Binder design against the BAH domain of Drosophila Ash1

The target was the BAH domain of the histone-lysine N-methyltransferase ash1 from Drosophila melanogaster.

Target sequence: KVLPTKKHTYETIGAIDYQECDIFRVEHLWKNELGKRFIFGHHFLRPHETFHEPSRRFYPNEVVRVSLYEVVPIELVIGRCWVLDRTTFCKGRPMECNDEDHCYICELRVDKTARFFSKAK

Starting minibinder sequence: GFSEAAIDILRAEHEKQGWPSDGLDFDQLRDLAIAVAKSPEDGSAEIQIVIRVMEEIDENEGEEISFQEFLNQ

Structure prediction before any mutation:
Amino acid sequence: KVLPTKKHTYETIGAIDYQECDIFRVEHLWKNELGKRFIFGHHFLRPHETFHEPSRRFYPNEVVRVSLYEVVPIELVIGRCWVLDRTTFCKGRPMECNDEDHCYICELRVDKTARFFSKAK
Amino acid sequence: GFSEAAIDILRAEHEKQGWPSDGLDFDQLRDLAIAVAKSPEDGSAEIQIVIRVMEEIDENEGEEISFQEFLNQ
């Protein structure tokens, strides 16, 4: 499941329902010698998938970067989305990003246990 | 660990790129994973080994691993 960004293509993979799709940043796309296509990249987590403090507030459509990498057959991609930092989201989104169902904000990263937050790089 | 076929692919890519043997970073390991994934043999176990190393390096900013240490995974 992969969602696109303005710098990289992210596209949803997995379930048909966008609200439950995994959000994935595509780093590389290639075809093997048998002609099968793959993507490589990392996931984002939705706030409810993390162990944040109950009082912590997130922007609408916010996601959090996690260093969880995967090689995925391209057939699992179900759609394209945009993951932007807050400044880019507010100032100059791509035209495809005007659909709220496909636009996400990412300012934070979390470790693999989904507990310890820091600024995304 | 890596199969002999995977080691051959990894050595060939390392030599082709001309990288030093004593410090691989995240980007170089990513390219090795892709080289294994392009092989006609099923390298799924090998790809997972590479990904695990990459995730550790990504979480530990600036960490590197020698090529020999990587092959010994």

All structures and outcomes described here were computed rather than measured, and they remain unverified predictions.

1. The first step combined P40R, D58Q and E59N. On the binder's third helix, D58 formed a salt bridge with target R65 and hydrogen bonds with target S67 and Y69, while E59 bonded to the backbone of target K112. Loop residue P40 had no lasting contact. I'd call this set a probable loser for predicted binding, and the starting design remained the parent sequence. Q58 merely rested against target S67, N59 bonded to target R109 instead, and binder E55 lost its hydrogen bond to the backbone of target Y69. Removing the negative charge beside R65 was a plausible cause, though it was not tested alone.

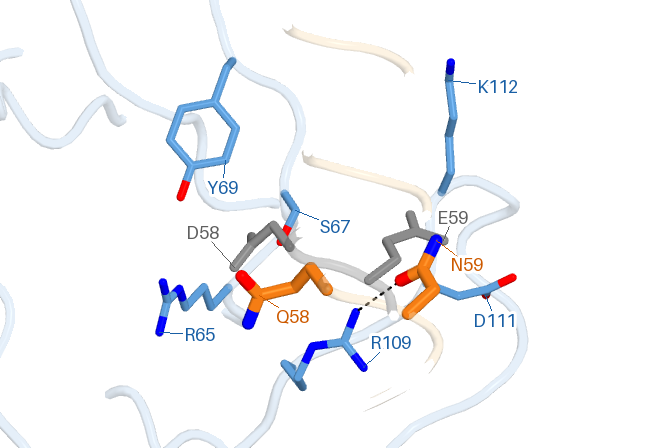
D58Q and E59N near target R65, S67, Y69, R109 and K112, with old side chains in gray, new ones in orange and target residues in blue. Only one of the repeated predictions is pictured each time, with dashes for its possible hydrogen bonds; some don't hold up in repeat predictions, and the text doesn't count them.

2. F26Y and D31E, on the second helix, came with E59D. In the parent sequence, F26 lay against target Y69, D31 had no regular partner, and E59 bonded to the backbone of target K112. The predicted outcome was no real change in binding, and the swaps were dropped. In a shifted pose, Y26 hydrogen-bonded to target S67 and Y69, while D59 formed a salt bridge with K112 but approached the negative charge of target D111. That repulsion, and the departure of binder R30 and M54 from target F40, may have offset the new bonds.

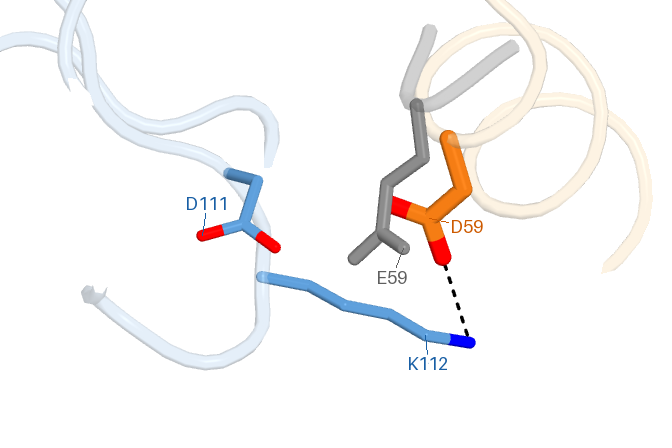
E59D beside target D111 and K112, with the old binder superimposed on the new pose.

3. The next swaps were R30V, K38T and E55Y. Binder R30 and K38, on the second helix, touched target F40 and W30 respectively. E55, on the third, lay along target S67, L68 and Y69, bonding to the Y69 backbone and pairing with the charge of target K112. With these swaps in place, the binder was predicted to underperform the parent sequence by a wide margin. No reliable bound arrangement emerged. Tyrosine could not have reproduced the glutamate's salt bridge, although shortening the other side chains may also have mattered.

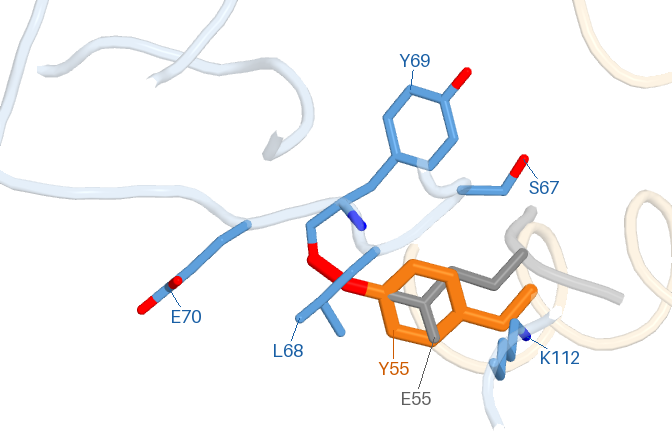
E55Y with target S67, L68, Y69, E70 and K112.

4. V50I enlarged a third-helix residue that made no persistent contact with the target. The binder with V50I matched the parent sequence in predicted binding, and the swap was not kept at this step. I50 also stayed clear of the target. Nearby contacts were exchanged, apparently evenly: binder I34 and K38 left target W30 and binder R30 left target F40, while the binder's A37 backbone bonded to W30 and its K38 reached target H28.

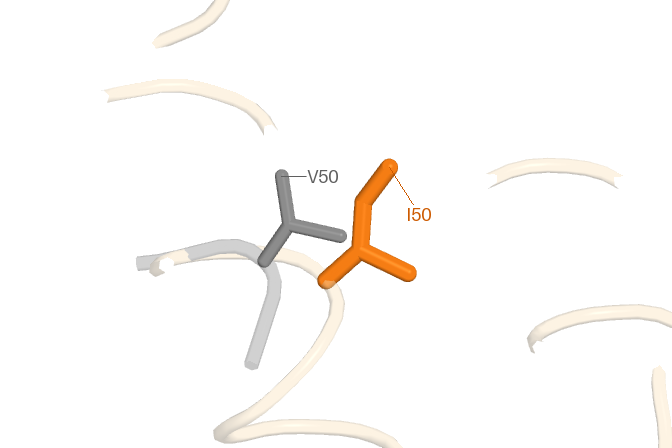
V50I, with no target residue near enough to be drawn.

5. S39R replaced a serine at the end of the second helix that had no regular target partner. I'd call S39R neutral for predicted binding, and the parent sequence stood. The arginine only grazed target N32 and E33. Binder K38 gained a backbone hydrogen bond with E33 but left target W30, and the following binder loop met target L34 and K36. The added positive charge formed no lasting salt bridge, which may explain why it brought so little.

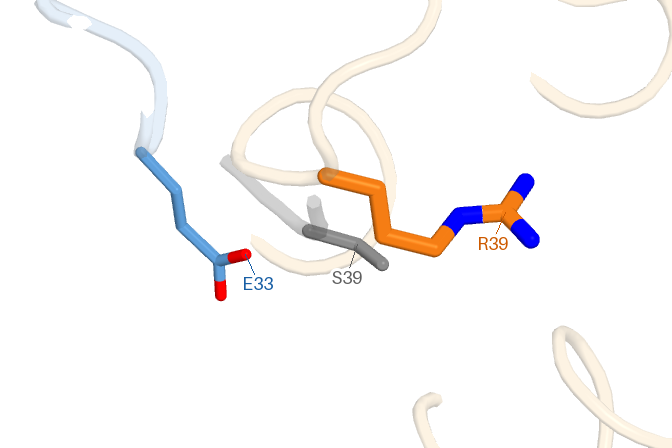
S39R beside target E33.

6. This step joined I34N, I47V and E55W. Binder I34, on the second helix, lay against target H28 and W30. On the third helix, I47 touched target V71, and E55 held target K112 and the Y69 backbone. The computed outcome was a large loss of binding. The binder could not be placed on the target with any certainty. An aromatic ring had again displaced E55, suggesting a need for its carboxylate, but the reduced hydrophobic surface at binder positions 34 and 47 could have shared the blame.

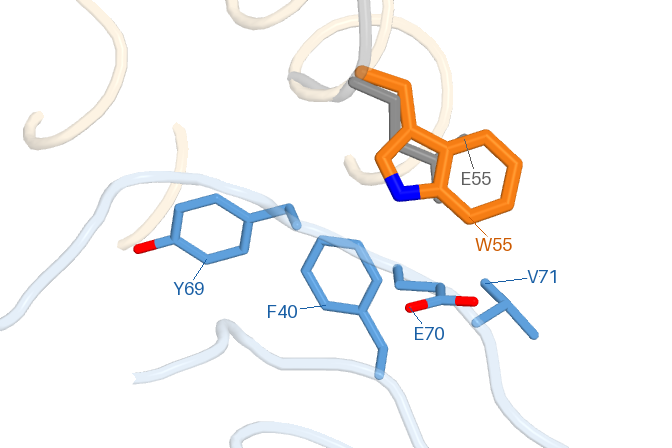
E55W with target F40, Y69, E70 and V71, the old binder overlaid on the new pose.

7. D25K, M54Q and F70L were made together. Of the original residues, only M54 on the third helix consistently touched the target, at F40; D25 sat in a loop and F70 on the fourth helix. With these swaps in place, the binder was expected to fall far short of the parent sequence. Its position on the target became uncertain. A polar amide probably suited the phenyl ring less well than methionine had, though the other swaps might have disturbed the binder's own fold.

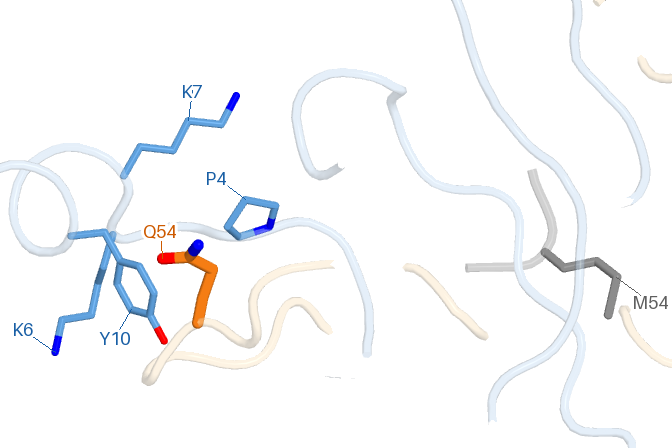
M54Q with target P4, K6, K7 and Y10, the old binder overlaid on the new pose.

8. The loop swaps G23M and G43F accompanied a second use of V50I. None of the old residues had a lasting target contact. The binder with these swaps was predicted to outbind the parent sequence by a wide margin, and it became the new parent. The new side chains did not engage the target either. Elsewhere, binder R30 gained packing and a hydrogen bond with target H28, and the backbones of binder K38 and target E33 bonded, while binder I51 left target F40 and binder E55 left target L68. These contacts hardly explained so large a gain. Since V50I alone had been neutral, replacing the flexible glycines may have steadied the binder, perhaps together with the isoleucine.

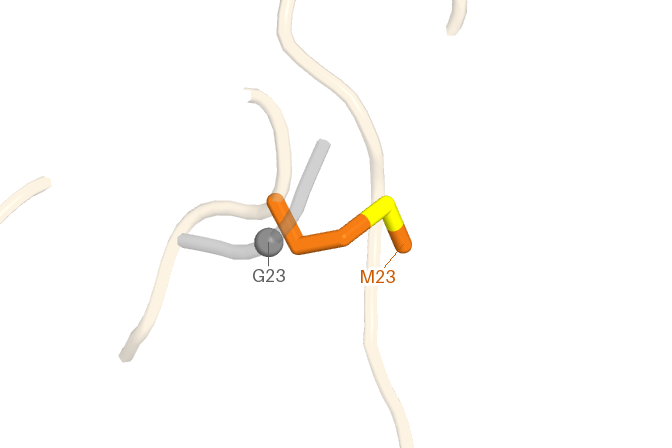
G23M, with no target residue within drawing range.

9. S39N was tried alone, at a serine that now brushed target N32 and E33. I'd call it a loser for predicted binding, and it was set aside. Asparagine made the same faint contacts, but binder R30 left target H28 for a salt bridge with target E27, and binder I34 lost target W30. The cost therefore seemed indirect, arising along the second helix despite new contacts made by binder A37 and P40.

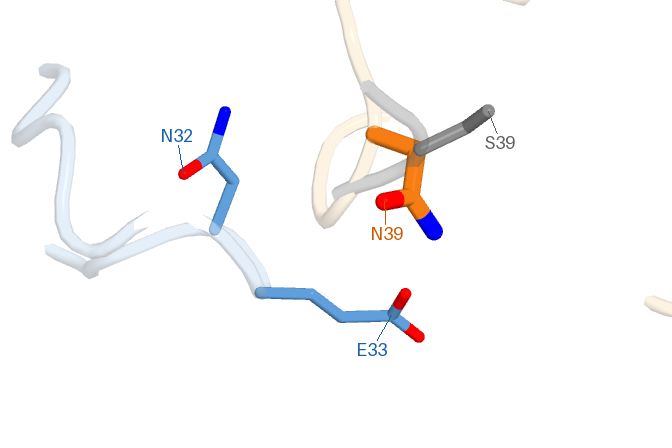
S39N beside target N32 and E33.

10. F26L, R30T and K38W all altered the second helix. F26 had touched target Y69, R30 had engaged target H28 and F40, and K38 had met target W30 and the E33 backbone. The predicted outcome was a loss of binding. The binder adopted a different pose, with L26 against target R86, T30 against target Y59 and R86, and W38 among target F89, G92, R93 and C103. The tryptophan's new surroundings apparently did not make up for the original aromatic patch.

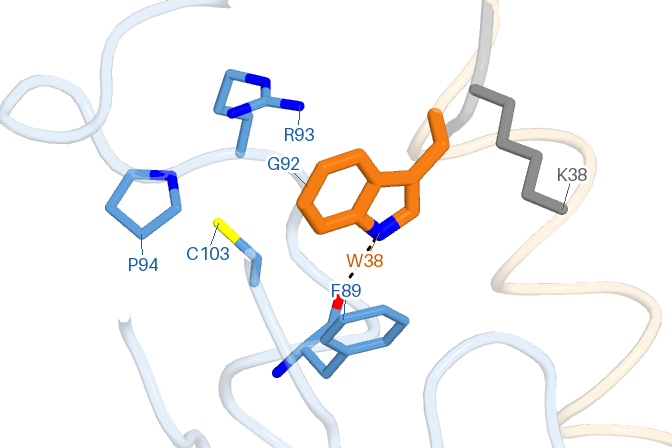
K38W among target F89, G92, R93, P94 and C103, with the old binder superimposed on the new pose.

11. R30T returned with I34V and S39Y. Binder R30 had hydrogen-bonded to target H28, I34 had spanned target H28 and W30, and S39 had lain at the interface's edge. With these swaps in place, the binder underperformed the parent sequence in the predictions. T30 still touched target H28 and F40 but made no hydrogen bond, V34 reached only W30, and Y39 skimmed target E33. Binder E55 also lost its salt bridge with target K112. The shorter side chains at positions 30 and 34 may have loosened the hold around H28.

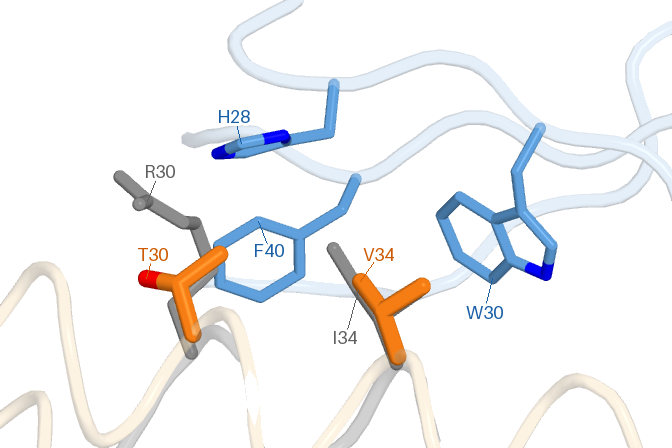
R30T and I34V with target H28, W30 and F40.

12. R30D and I34W changed the same pair facing target H28, while P40N replaced a loop proline resting on target E33 and L34. The binder with these swaps was predicted to bind far more weakly than the parent sequence. D30 kept a hydrogen bond to H28 but sat near the like charge of target E27. W34 retained target H28 and W30 and extended to target V2, L3, P4 and L29, while N40 scarcely reached E33. Binder K38 lost both W30 and E33. Charge repulsion and displacement by the bulky ring probably outweighed the added contacts.

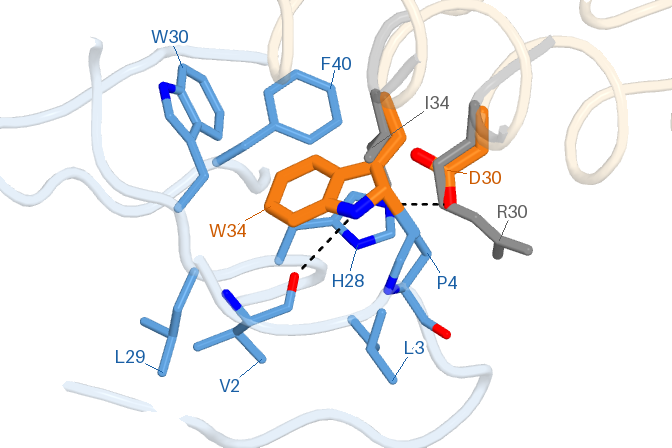
I34W and R30D with target V2, L3, P4, H28, L29, W30 and F40, the old binder overlaid on the new pose.

13. I34F was combined with P40R and E59D. Binder I34 had touched target H28 and W30, P40 had touched target E33 and L34, and E59 had leaned on target S67. I'd call the combination a loser for modelled binding. F34 kept the isoleucine's partners, the R40 backbone bonded to E33, and D59 gained a salt bridge with target R109 and hydrogen bonds to target S67 and the K112 backbone. However, binder R30 lost H28 and binder K38 lost W30, so the larger ring may have crowded its neighbours.

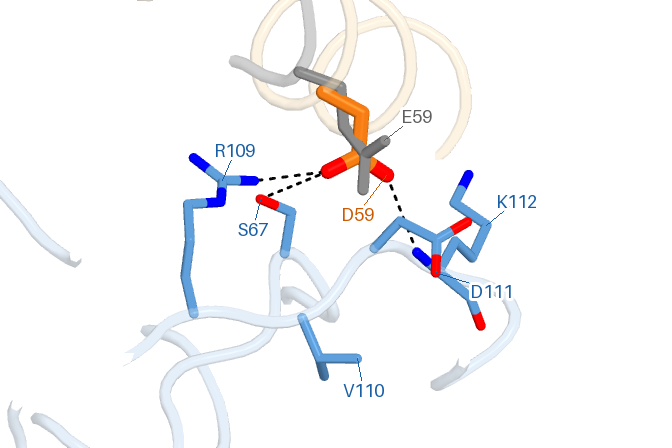
E59D with target S67, R109, V110, D111 and K112.

14. I47Y, E55Y and D58W placed aromatic residues along the third helix. I47 had touched target V71, while E55 and D58 had formed salt bridges with target K112 and R65 respectively, and both had hydrogen-bonded to target Y69. The predicted outcome was a severe loss of binding. No dependable pose was found. As in steps 3 and 6, a likely reason was that bulky neutral rings could not replace carboxylates beside the target's basic loops.

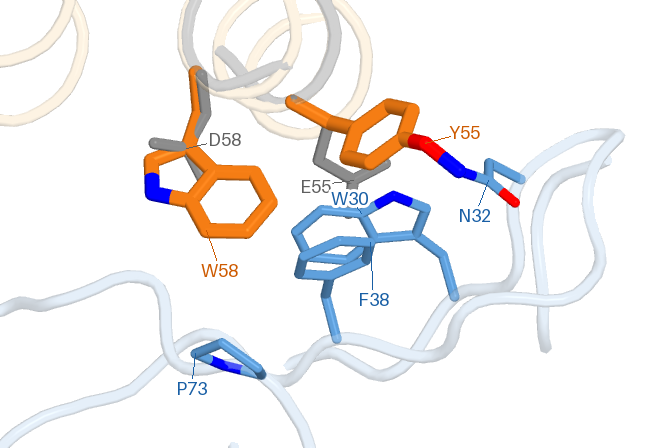
E55Y and D58W with target W30, N32, F38 and P73, the old binder overlaid on the new pose.

15. E4Q, S39Q and E41N each introduced an amide. Binder E4, on the first helix, and E41, in a loop, had no regular partners, and S39 lightly touched target N32 and E33. With these swaps in place, the binder was expected to underperform the parent sequence. The amides added no contacts, while binder D58 lost its salt bridge with target R65, and binder E55 and E59 left target S67. Those losses may have mattered, but the local contacts did not explain how they arose.

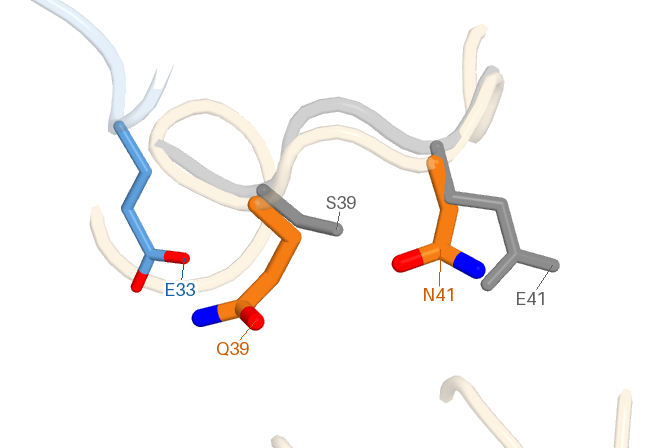
S39Q and E41N near target E33.

16. A33M and S39N, on the second helix, came with E56T on the third. Neither A33 nor E56 had a persistent target contact, and S39 only brushed target N32 and E33. The binder with these swaps was predicted to outbind the parent sequence slightly, and all were carried forward. M33 reached target F40 and V71, N39 stayed peripheral, and T56 grazed target K112. Binder I51 regained F40, although binder R30 lost its hydrogen bond to target H28 and binder K38 lost its hold on target W30 and E33. Because S39N alone had been unfavorable, methionine's added hydrophobic packing was a plausible source of the gain, but no variant isolated it.

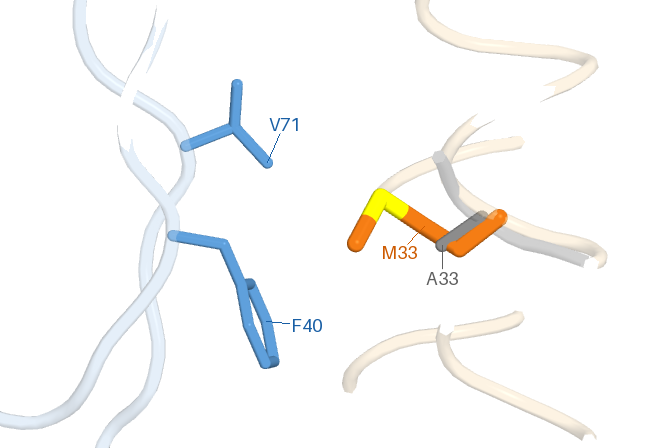
A33M with target F40 and V71.

17. I34A, K38V and E59D each shortened a side chain. I34 had lain against target H28 and W30, K38 had skimmed target N32 and E33, and E59 had touched target S67 and K112. I'd call the set neutral for predicted binding, and it was not adopted. A34 gave up the aromatic contacts, V38 settled against N32, and D59 bonded to S67 and formed a salt bridge with target R109. Binder R30 recovered its hydrogen bond to H28, and binder E13 paired with target K1. The polar gains may have balanced the lost packing.

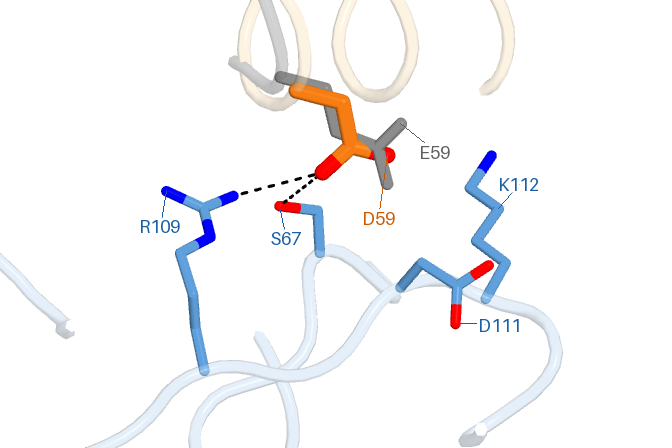
E59D with target S67, R109, D111 and K112.

18. P40S replaced the binder's loop proline, which by now rested against target F38. The computed outcome was a slight gain in binding, and the swap was kept. Serine itself made only glancing contact with target E33, but binder K38 recovered its packing against target W30 and its backbone hydrogen bond with E33. A small, less constrained residue may have let the end of the second helix settle. Arginine and asparagine here had appeared only in unfavorable combinations, so the benefit could not be generalized to any replacement of proline.

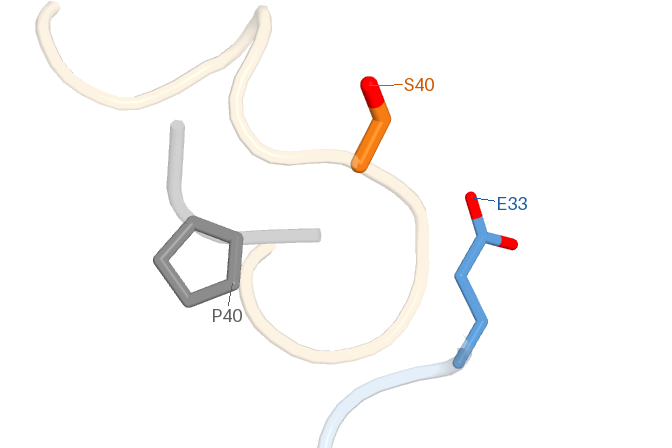
P40S beside target E33, with the old binder superimposed on the new pose.

The best design came from step 18 and carried G23M, A33M, S39N, P40S, G43F, V50I and E56T. It was predicted to bind far better than the starting design, through a confidently modelled interface.

Final sequence: GFSEAAIDILRAEHEKQGWPSDMLDFDQLRDLMIAVAKNSEDFSAEIQIIIRVMETIDENEGEEISFQEFLNQ

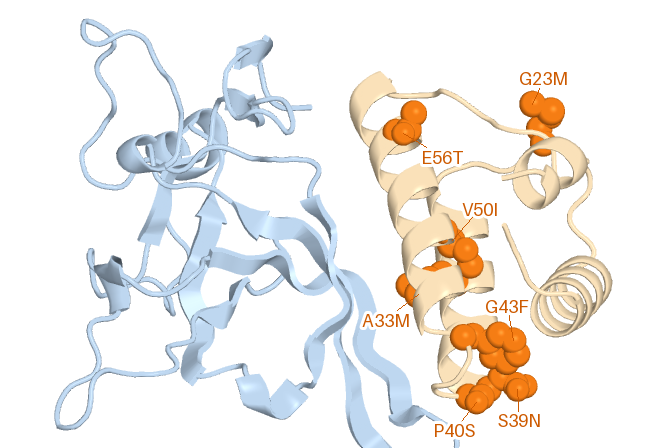
The whole final complex, with the target in pale blue, the binder in pale orange and side chains that differ from the start as orange spheres.

The predictions favored a binder that covered the target's strands with mainly hydrophobic side chains. Binder F26 and I51 met target F40 and Y69, binder M54 met F40, and binder M33 spanned target F40 and V71. Binder R30, I34, A37 and K38 covered target H28 and W30, with the K38 backbone bonded to target E33. Beside this patch, the predictions favored acids at binder positions 55 and 58, where glutamate paired with target K112 and the Y69 backbone, and aspartate with target R65, S67 and Y69. Binder E61 added a salt bridge to target R109. Away from these main contacts, they favored M23, F43 and I50 as a group and, slightly, serine at binder position 40.

The changes to avoid, judged mostly from combined swaps, were aromatic or neutral replacements for binder E55 and D58, a polar residue in place of M54, and a short or acidic residue in place of R30. At binder position 34, alanine was tolerated in one combination, whereas both designs with an aromatic ring there were predicted to bind more weakly, even as they gained new contacts.